# Reviewing a minibinder against an FCP1 homology domain

An arginine on a target loop marked one edge of this site, where the starting binder met it through backbone hydrogen bonds, packing and a salt bridge. Elsewhere, a helical patch offered leucine and tryptophan among acidic residues. The target was an FCP1 homology domain-containing protein from Ignavibacteriota, and the binder was a helical minibinder of 74 residues.

Target sequence: MKILLDIDDTALITKDRGKTWSEHPLLRALINQYDVVLYSGNPEIAKYHKEWKTKGYIPKGSDYLPKAEVLIDNDSDLWKETVEVKKCYKSIDSFLKSTRKQK

Starting binder: MKEEKIKKEEYIKENEKVIEKIKKVMIAKGYSIEPLIKQENYYKERAEKPNVSLRHLRVYLKYLQRLLKRIEND

In silico complex, binder last:
């Protein structure tokens, strides 16, 4: 299963109005279980791709239409126009709950 | 076409206008503006390329307007 994953407010979370950012607690589990490709307007997208060892990355703003099964993006209702996906989720949590998969 | 280029330029200008409003509100409320500045520079570089999609510029405007409302209501 291929997943398009946003970075800001999705893979990275802030609790101090953008001063510091931390990984979502389930980020590594998501990347280890699924074919995750980053899809983000974050200028550090290539750095996070390398650090997290995702399958790839696609910067937002190109005329390329990404295809996947799932989009995970806190603003997925807006960004779904720019991709071809079967289902959208606003968080990693909501996606993982929907799979009902346990170890 | 000439019409599509004009629409792209209009979205680019509107996006910049909303970004400046966001910066002012962020400063007033103690948000870090550095992520927005980096994002703005990234999008400006892409918006100047001939292959930028009108769809992405439109969605970016909607995202910026949502961000503005979000921080105004914080």
């Amino acid at each position: 299963m291929k997943i398009l994953l946003d970075i800001d407010d999705t893979a990275l979370i802030t609790k101090d109005r953008g001063k510091t950012w931390s990984e979502h607690p389930l980020l590594r589990a998501l990347i280890n279980q699924y074919d995750v490709v980053l899809y983000s307007g974050n200028p550090e997208i290539a750095k996070y791709h390398k650090e997290w060892k995702t399958k790839g990355y696609i910067p937002k703003g190109s005329d390329y239409l990404p295809k996947a099964e799932v989009l995970i993006d806190n603003d997925s209702d807006l960004w779904k126009e720019t991709v071809e996906v079967k289902k959208c989720y606003k968080s990693i949590d909501s996606f993982l709950k929907s799979t009902r998969k346990q170890k | 076409m000439k019409e599509e280029k004009i629409k792209k330029e209009e979205y680019i200008k509107e996006n910049e206008k909303v970004i400046e409003k966001i910066k002012k509100v962020m400063i007033a409320k103690g948000y870090s503006i550095e992520p927005l500045i980096k994002q703005e520079n990234y999008y400006k570089e892409r918006a100047e390329k001939p292959n930028v999609s009108l769809r992405h510029l439109r969605v970016y405007l909607k995202y910026l307007q949502r961000l503005l409302k979000r921080i105004e209501n914080d």

All structures and effects on binding were computed by a predictive model, not measured.

## Helix 2 and the flanking contacts

The first step, Q39Y, was predicted to destabilize the complex severely. In binder helix 2, Gln39 had only grazed target Gly41 and Pro43. The tyrosine variant could not be placed reliably, so crowding by the ring was only a possible explanation.

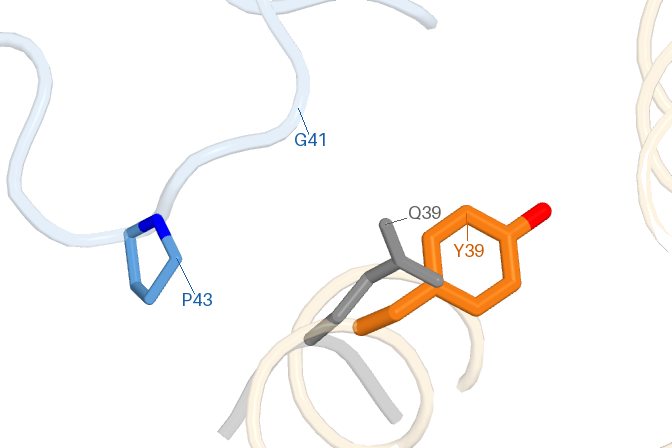
The Q39Y swap near target Gly41 and Pro43, with the old side chain gray, the new one orange and target residues blue. The close-ups each come from a single predicted structure, whose polar contacts are dashed; a bond that most other predictions lack is treated as absent in the text.

Y42Q/R70K scored below the starting design. Binder Tyr42 had rested against target Gly41, Pro43 and Pro59, which glutamine merely brushed, and lysine did not keep the salt bridge from binder Arg70, in helix 3, to target Asp75. Backbone hydrogen bonds to target Arg17 also disappeared. Either swap could have been responsible.

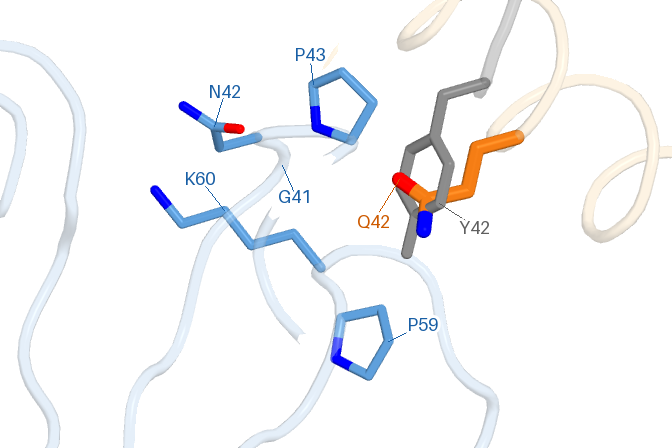
Y42Q beside target Gly41, Asn42, Pro43, Pro59 and Lys60.

K29D/K62L was predicted to impair binding. Aspartate gave up the backbone hydrogen bond between binder Lys29, in helix 1, and target Arg17. In helix 3, leucine preserved the packing of binder Lys62 against target Leu78 but could not pair with target Glu81. Both polar losses were plausible causes.

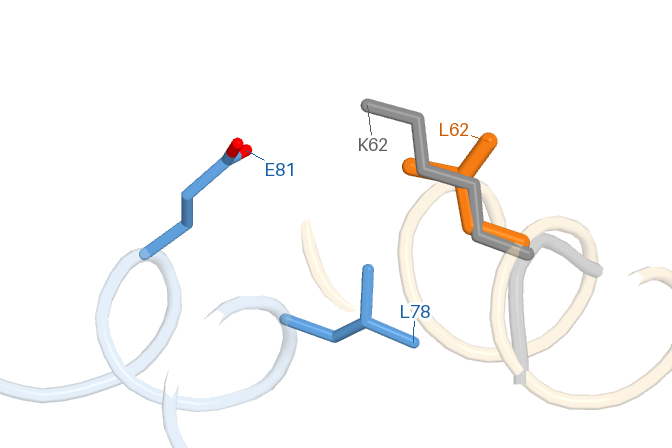
K62L beside target Leu78 and Glu81.

## Around target Gly61 and Asp8

V52L scored level with the start, which remained the running best. The longer loop side chain settled against target Gly61, and binder Asn51 gained a backbone hydrogen bond with target Asp63, without any net predicted benefit.

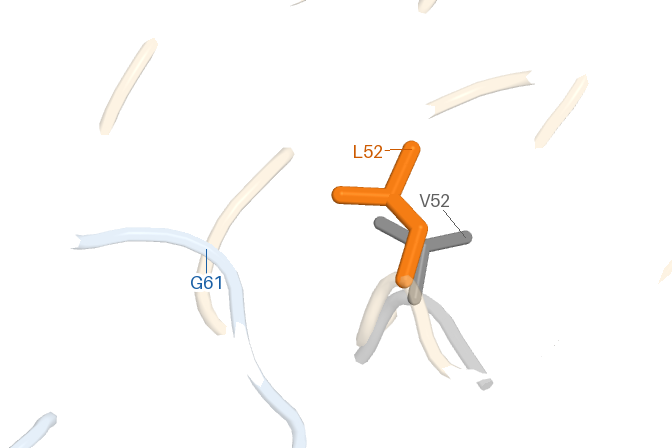
V52L next to target Gly61.

P35K was predicted to stabilize the complex and became the running best. Binder Pro35, in helix 2, had made only glancing contact with target Gly18 and Trp21. Lysine lay against Trp21 and formed a salt bridge with target Asp8. Its hydrocarbon stem and charged tip probably suited this pairing of an aromatic ring and an acid, and removing proline may also have helped the helix.

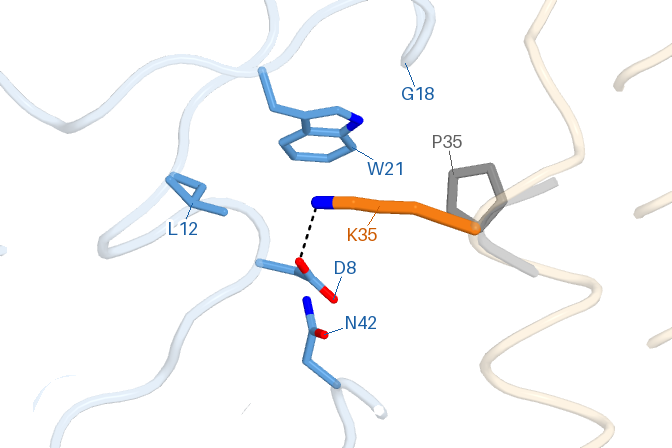
P35K among target Asp8, Leu12, Gly18, Trp21 and Asn42.

## The Glu81 edge and the Arg17 loop of the target

R55K, made on the P35K design, left predicted binding unchanged and was not kept. In binder helix 3, lysine reproduced arginine's packing against target Glu81 and Thr82 and its hydrogen bond to the Glu81 backbone. Binder Lys62 lost its salt bridge to Glu81 at no evident cost.

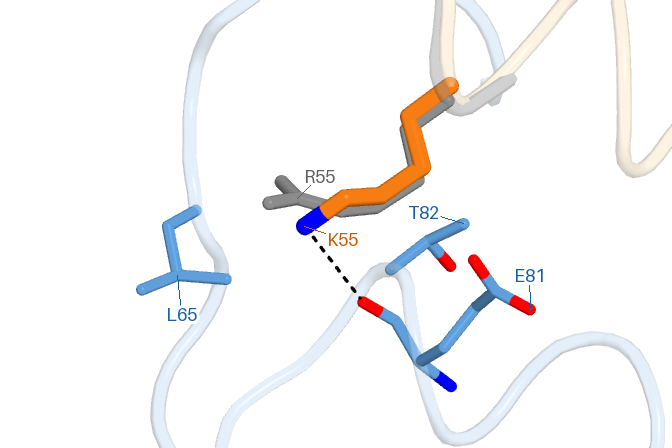
R55K with target Leu65, Glu81 and Thr82.

K29H scored about the same as the running best and was set aside. Histidine retained the backbone hydrogen bond to target Arg17, suggesting that this contact did not require lysine.

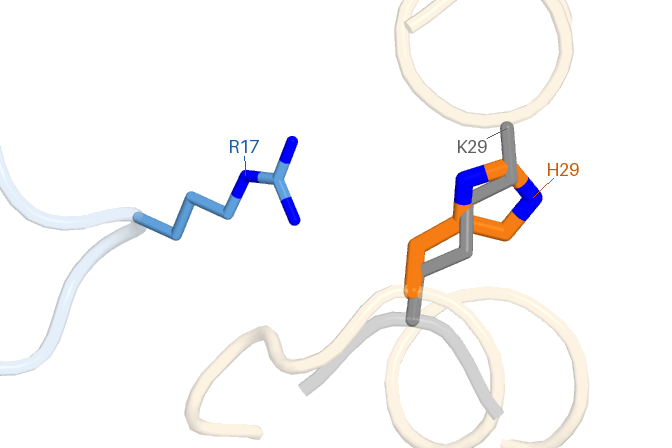
K29H beside target Arg17.

V52I/D74I brought a large predicted loss. Binder Ile52 leaned on target Gly61, while Ile74, at the binder's end, abandoned the salt bridge to target Arg17 and found no lasting contact. A hydrogen bond to the target Lys60 backbone also passed from binder Arg46 to Tyr42. Since V52L had been tolerated, the detached chain end was the likelier cause, although neither isoleucine was tested alone.

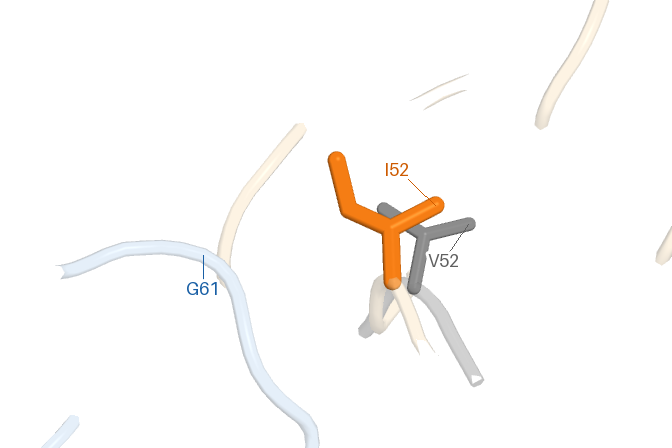
V52I next to target Gly61.

Y31F made no appreciable difference in silico and was not carried forward. In the loop after binder helix 1, phenylalanine lay against target Arg17 as Tyr31 had, so the hydroxyl appeared dispensable.

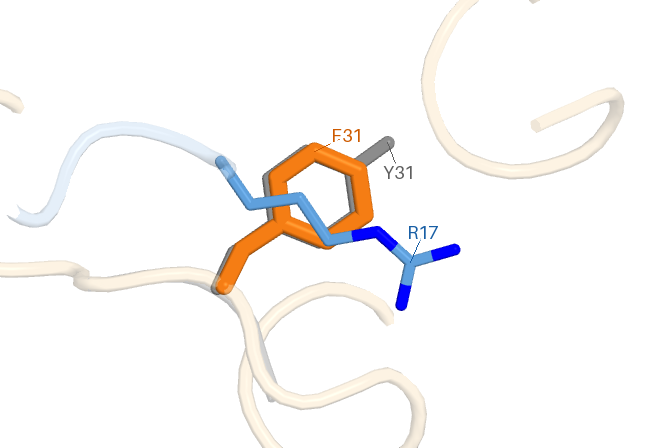
Y31F beside target Arg17.

Y31K scored far below the running best. An aromatic ring can lie along arginine's flat guanidinium group, whereas lysine put a like charge close to target Arg17. The backbone hydrogen bonds from binder Lys29 and Ser32 to Arg17 vanished too, which suggested that the ring helped hold this whole stretch against the target.

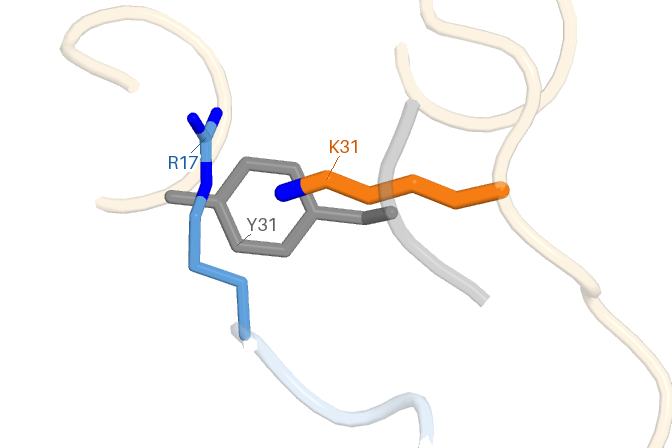
Y31K with target Arg17.

Y31D/Y42L was predicted to impair binding greatly, and the binder adopted a different pose. Despite its complementary charge, binder Asp31 made no stable contact with target Arg17. Binder position 42 left target Gly41, Asn42 and Pro43 for Leu78. With both rings removed together, the shift could not be assigned to either swap.

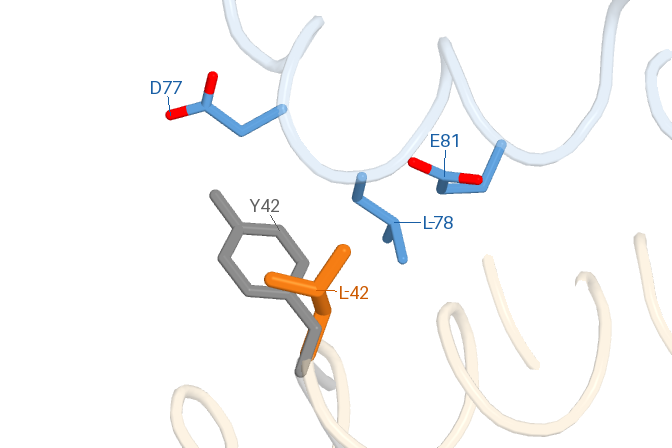
Y42L near target Asp77, Leu78 and Glu81, with the old binder laid onto the new pose.

Y31K/Q65K underperformed the running best in silico. Binder Lys31 scarcely reached target Arg17, and the neighbouring backbone hydrogen bonds were again lost. The penalty was smaller than for Y31K alone, but binder position 65, in helix 3, had no consistent target contact with either side chain. Any compensation was probably indirect, perhaps through new packing of helix 2 against target Pro43 and Lys60.

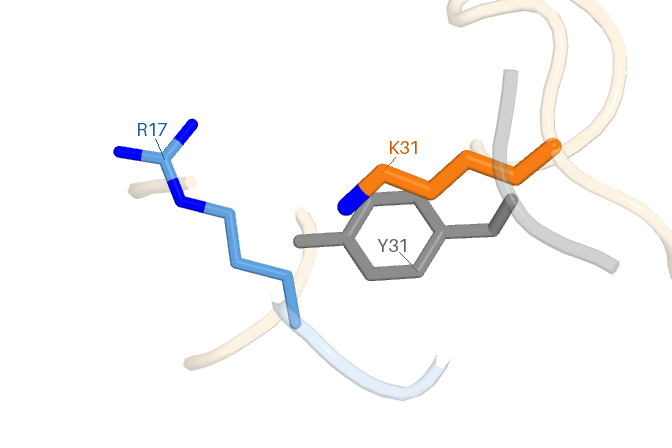
Y31K near target Arg17, with the old binder superimposed on the new pose.

## Helix 3 and the loop leading into it

V59R was predicted to destabilize the complex. Binder Val59 had nestled among target Leu78, Trp79, Glu81 and Thr82. Arginine kept the Leu78 and Trp79 contacts and paired with Glu81, but it lost Thr82, and binder Lys62 lost its own bridge to Glu81. A compact nonpolar side chain seemed to fit this patch better.

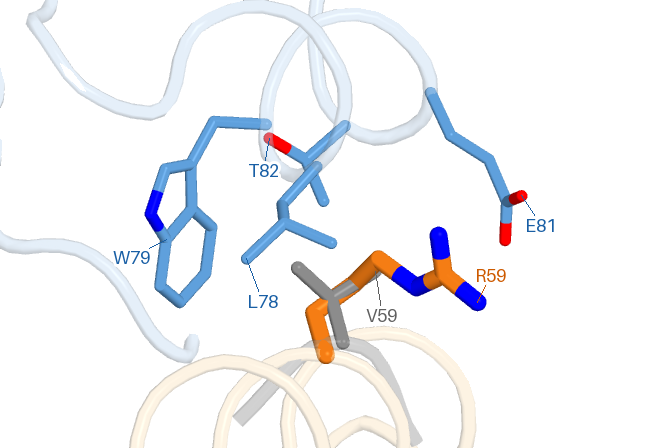
V59R among target Leu78, Trp79, Glu81 and Thr82.

N51E scored on a par with the running best and was not adopted at this step. This binder loop position bonded to target Asp63 from main chain to main chain, which glutamate did as readily as asparagine.

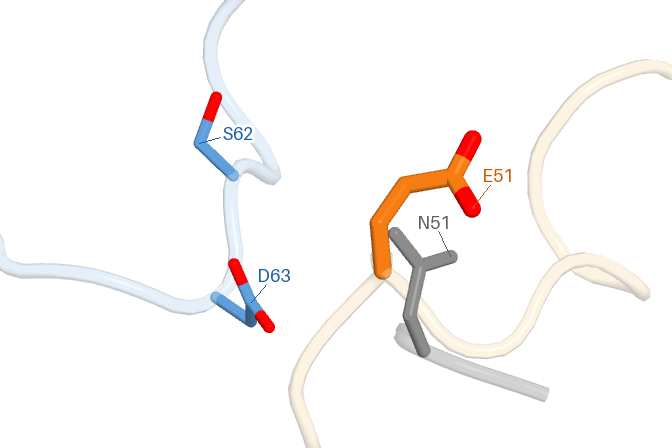
N51E near target Ser62 and Asp63.

P50G gave a predicted gain and joined P35K in the running best. Neither proline nor glycine engaged the target from this loop, but binder Tyr43 now met target Gly41, and binder Arg55 met target Leu65. A more flexible loop may have let the adjoining helices settle.

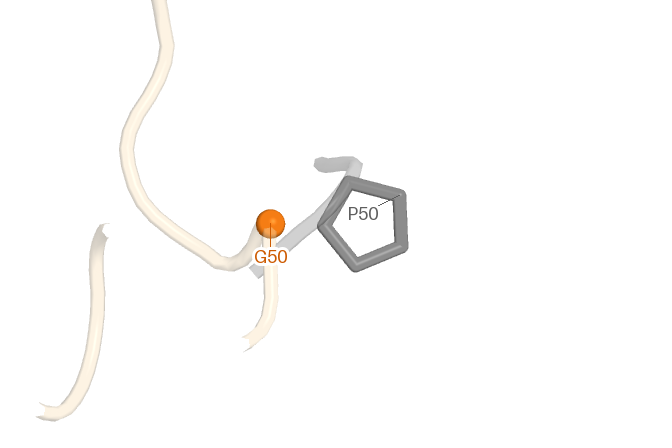
P50G, with no target residue close enough to be drawn.

## Contacts with target Arg17 and the Gly61 loop

Y31Q/H56N scored far below the new running best. Binder Gln31 hardly touched target Arg17, and the backbone hydrogen bonds from binder Lys29 and Ser32 disappeared, as they had with Y31K. In helix 3, binder Asn56 bonded to the backbone of target Gly61 and Ser62 but lacked histidine's contacts with target Tyr39 and Lys60. Losing the ring at position 31 probably contributed, though its share was not isolated.

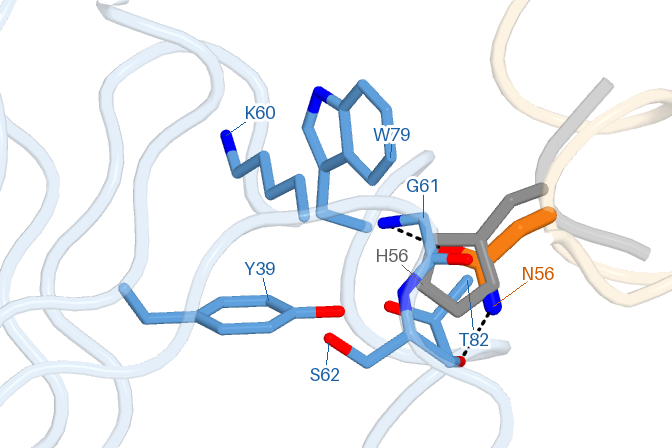
H56N among target Tyr39, Lys60, Gly61, Ser62, Trp79 and Thr82.

D74N was neutral for predicted binding and was not retained. The binder's terminal residue exchanged its salt bridge with target Arg17 for a backbone hydrogen bond. Set beside V52I/D74I, this hinted that a polar contact mattered more here than the side chain's charge.

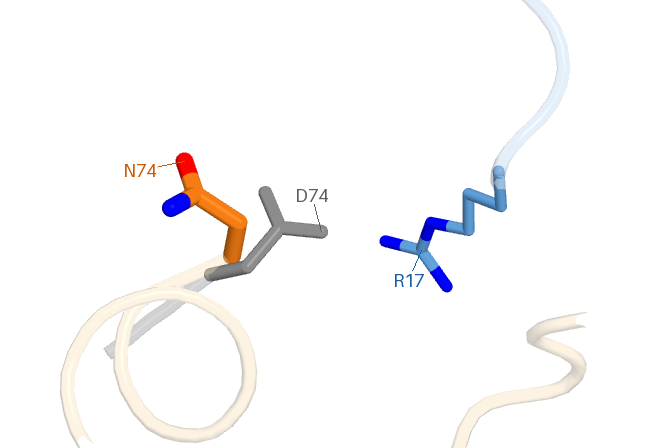
D74N beside target Arg17.

## Helix 2, its following loop and helix 1

Y43E/N51E outperformed the running best in silico, and both swaps were carried forward. Binder Glu43, in helix 2, gave up tyrosine's packing against target Gly41, and binder Glu51 only skimmed target Gly61. Binder His56 gained contact with target Trp79 while losing its packing against Thr82 and its hydrogen bonds to Tyr39 and Gly61. These contacts did not readily explain the gain. N51E alone had been neutral, but that was before P50G, so credit could not be firmly given to Y43E.

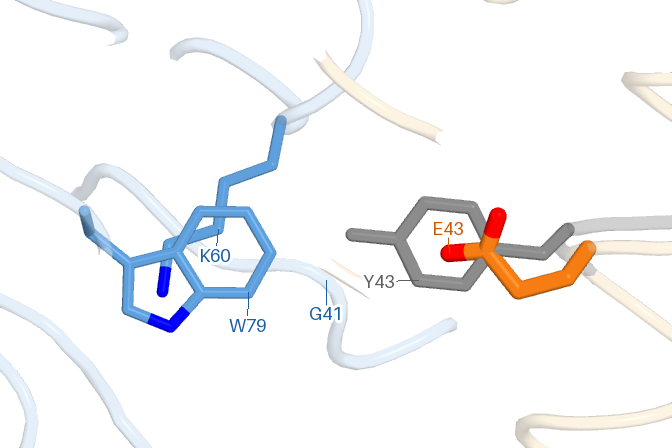
Y43E with target Gly41, Lys60 and Trp79.

V18L produced neither a predicted gain nor a loss, and the running best stood. This position in binder helix 1 made no sustained target contact with either side chain.

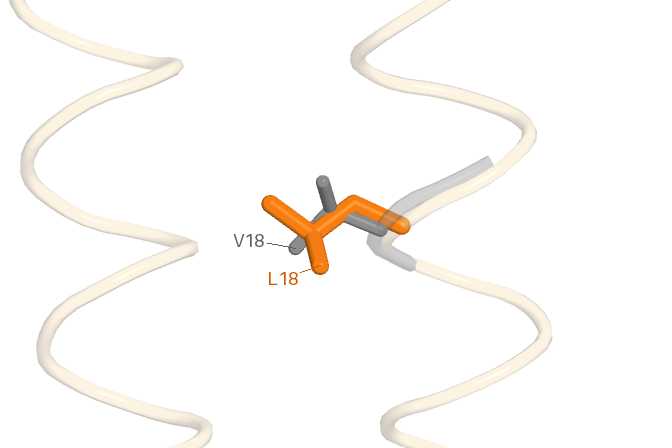
V18L, with no target residue near enough to be shown.

## The interface as a whole

The best design in the series was P35K/Y43E/P50G/N51E, which scored far above the start and had a confidently predicted interface.

Its sequence: MKEEKIKKEEYIKENEKVIEKIKKVMIAKGYSIEKLIKQENYEKERAEKGEVSLRHLRVYLKYLQRLLKRIEND

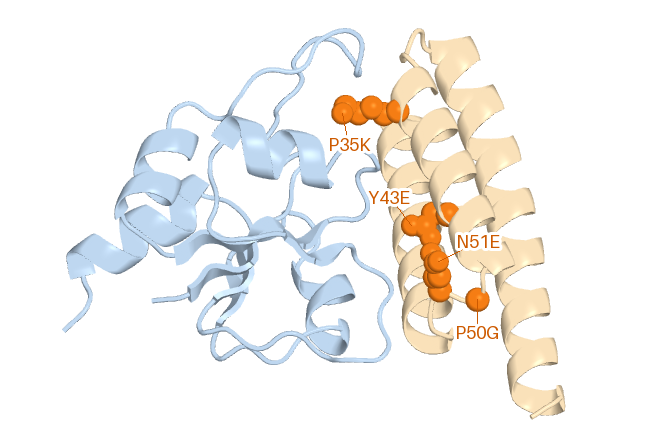
The whole final complex, with the target pale blue, the binder pale orange and side chains that differ from the start shown as orange spheres.

At target Arg17, the predictions favored an aromatic ring at binder position 31, either tyrosine or phenylalanine, flanked by backbone hydrogen bonds from positions 29 and 32 and probably supported by a polar residue at 74. In helix 2, they favored lysine at 35 for target Asp8 and Trp21, and the best design kept Tyr42 against target Gly41 and Pro43. Glycine was preferred to proline at binder position 50, and glutamates at 43 and 51 were favored as a pair.

Along helix 3, the predictions favored compact Val59 against target Leu78 and Trp79. The best design surrounded it with packing from binder His56 and Tyr63, and with binder Arg58, Lys62, Arg66 and Arg70 facing target Asp75, Asp77 and Glu81, although none of these was varied alone. The predictions argued against tyrosine at binder position 39, arginine at 59 and lysine at 31. On the less direct evidence of paired swaps, they also discouraged other nonaromatic residues at 31, removal of the ring at 42 and a hydrophobic residue at 74.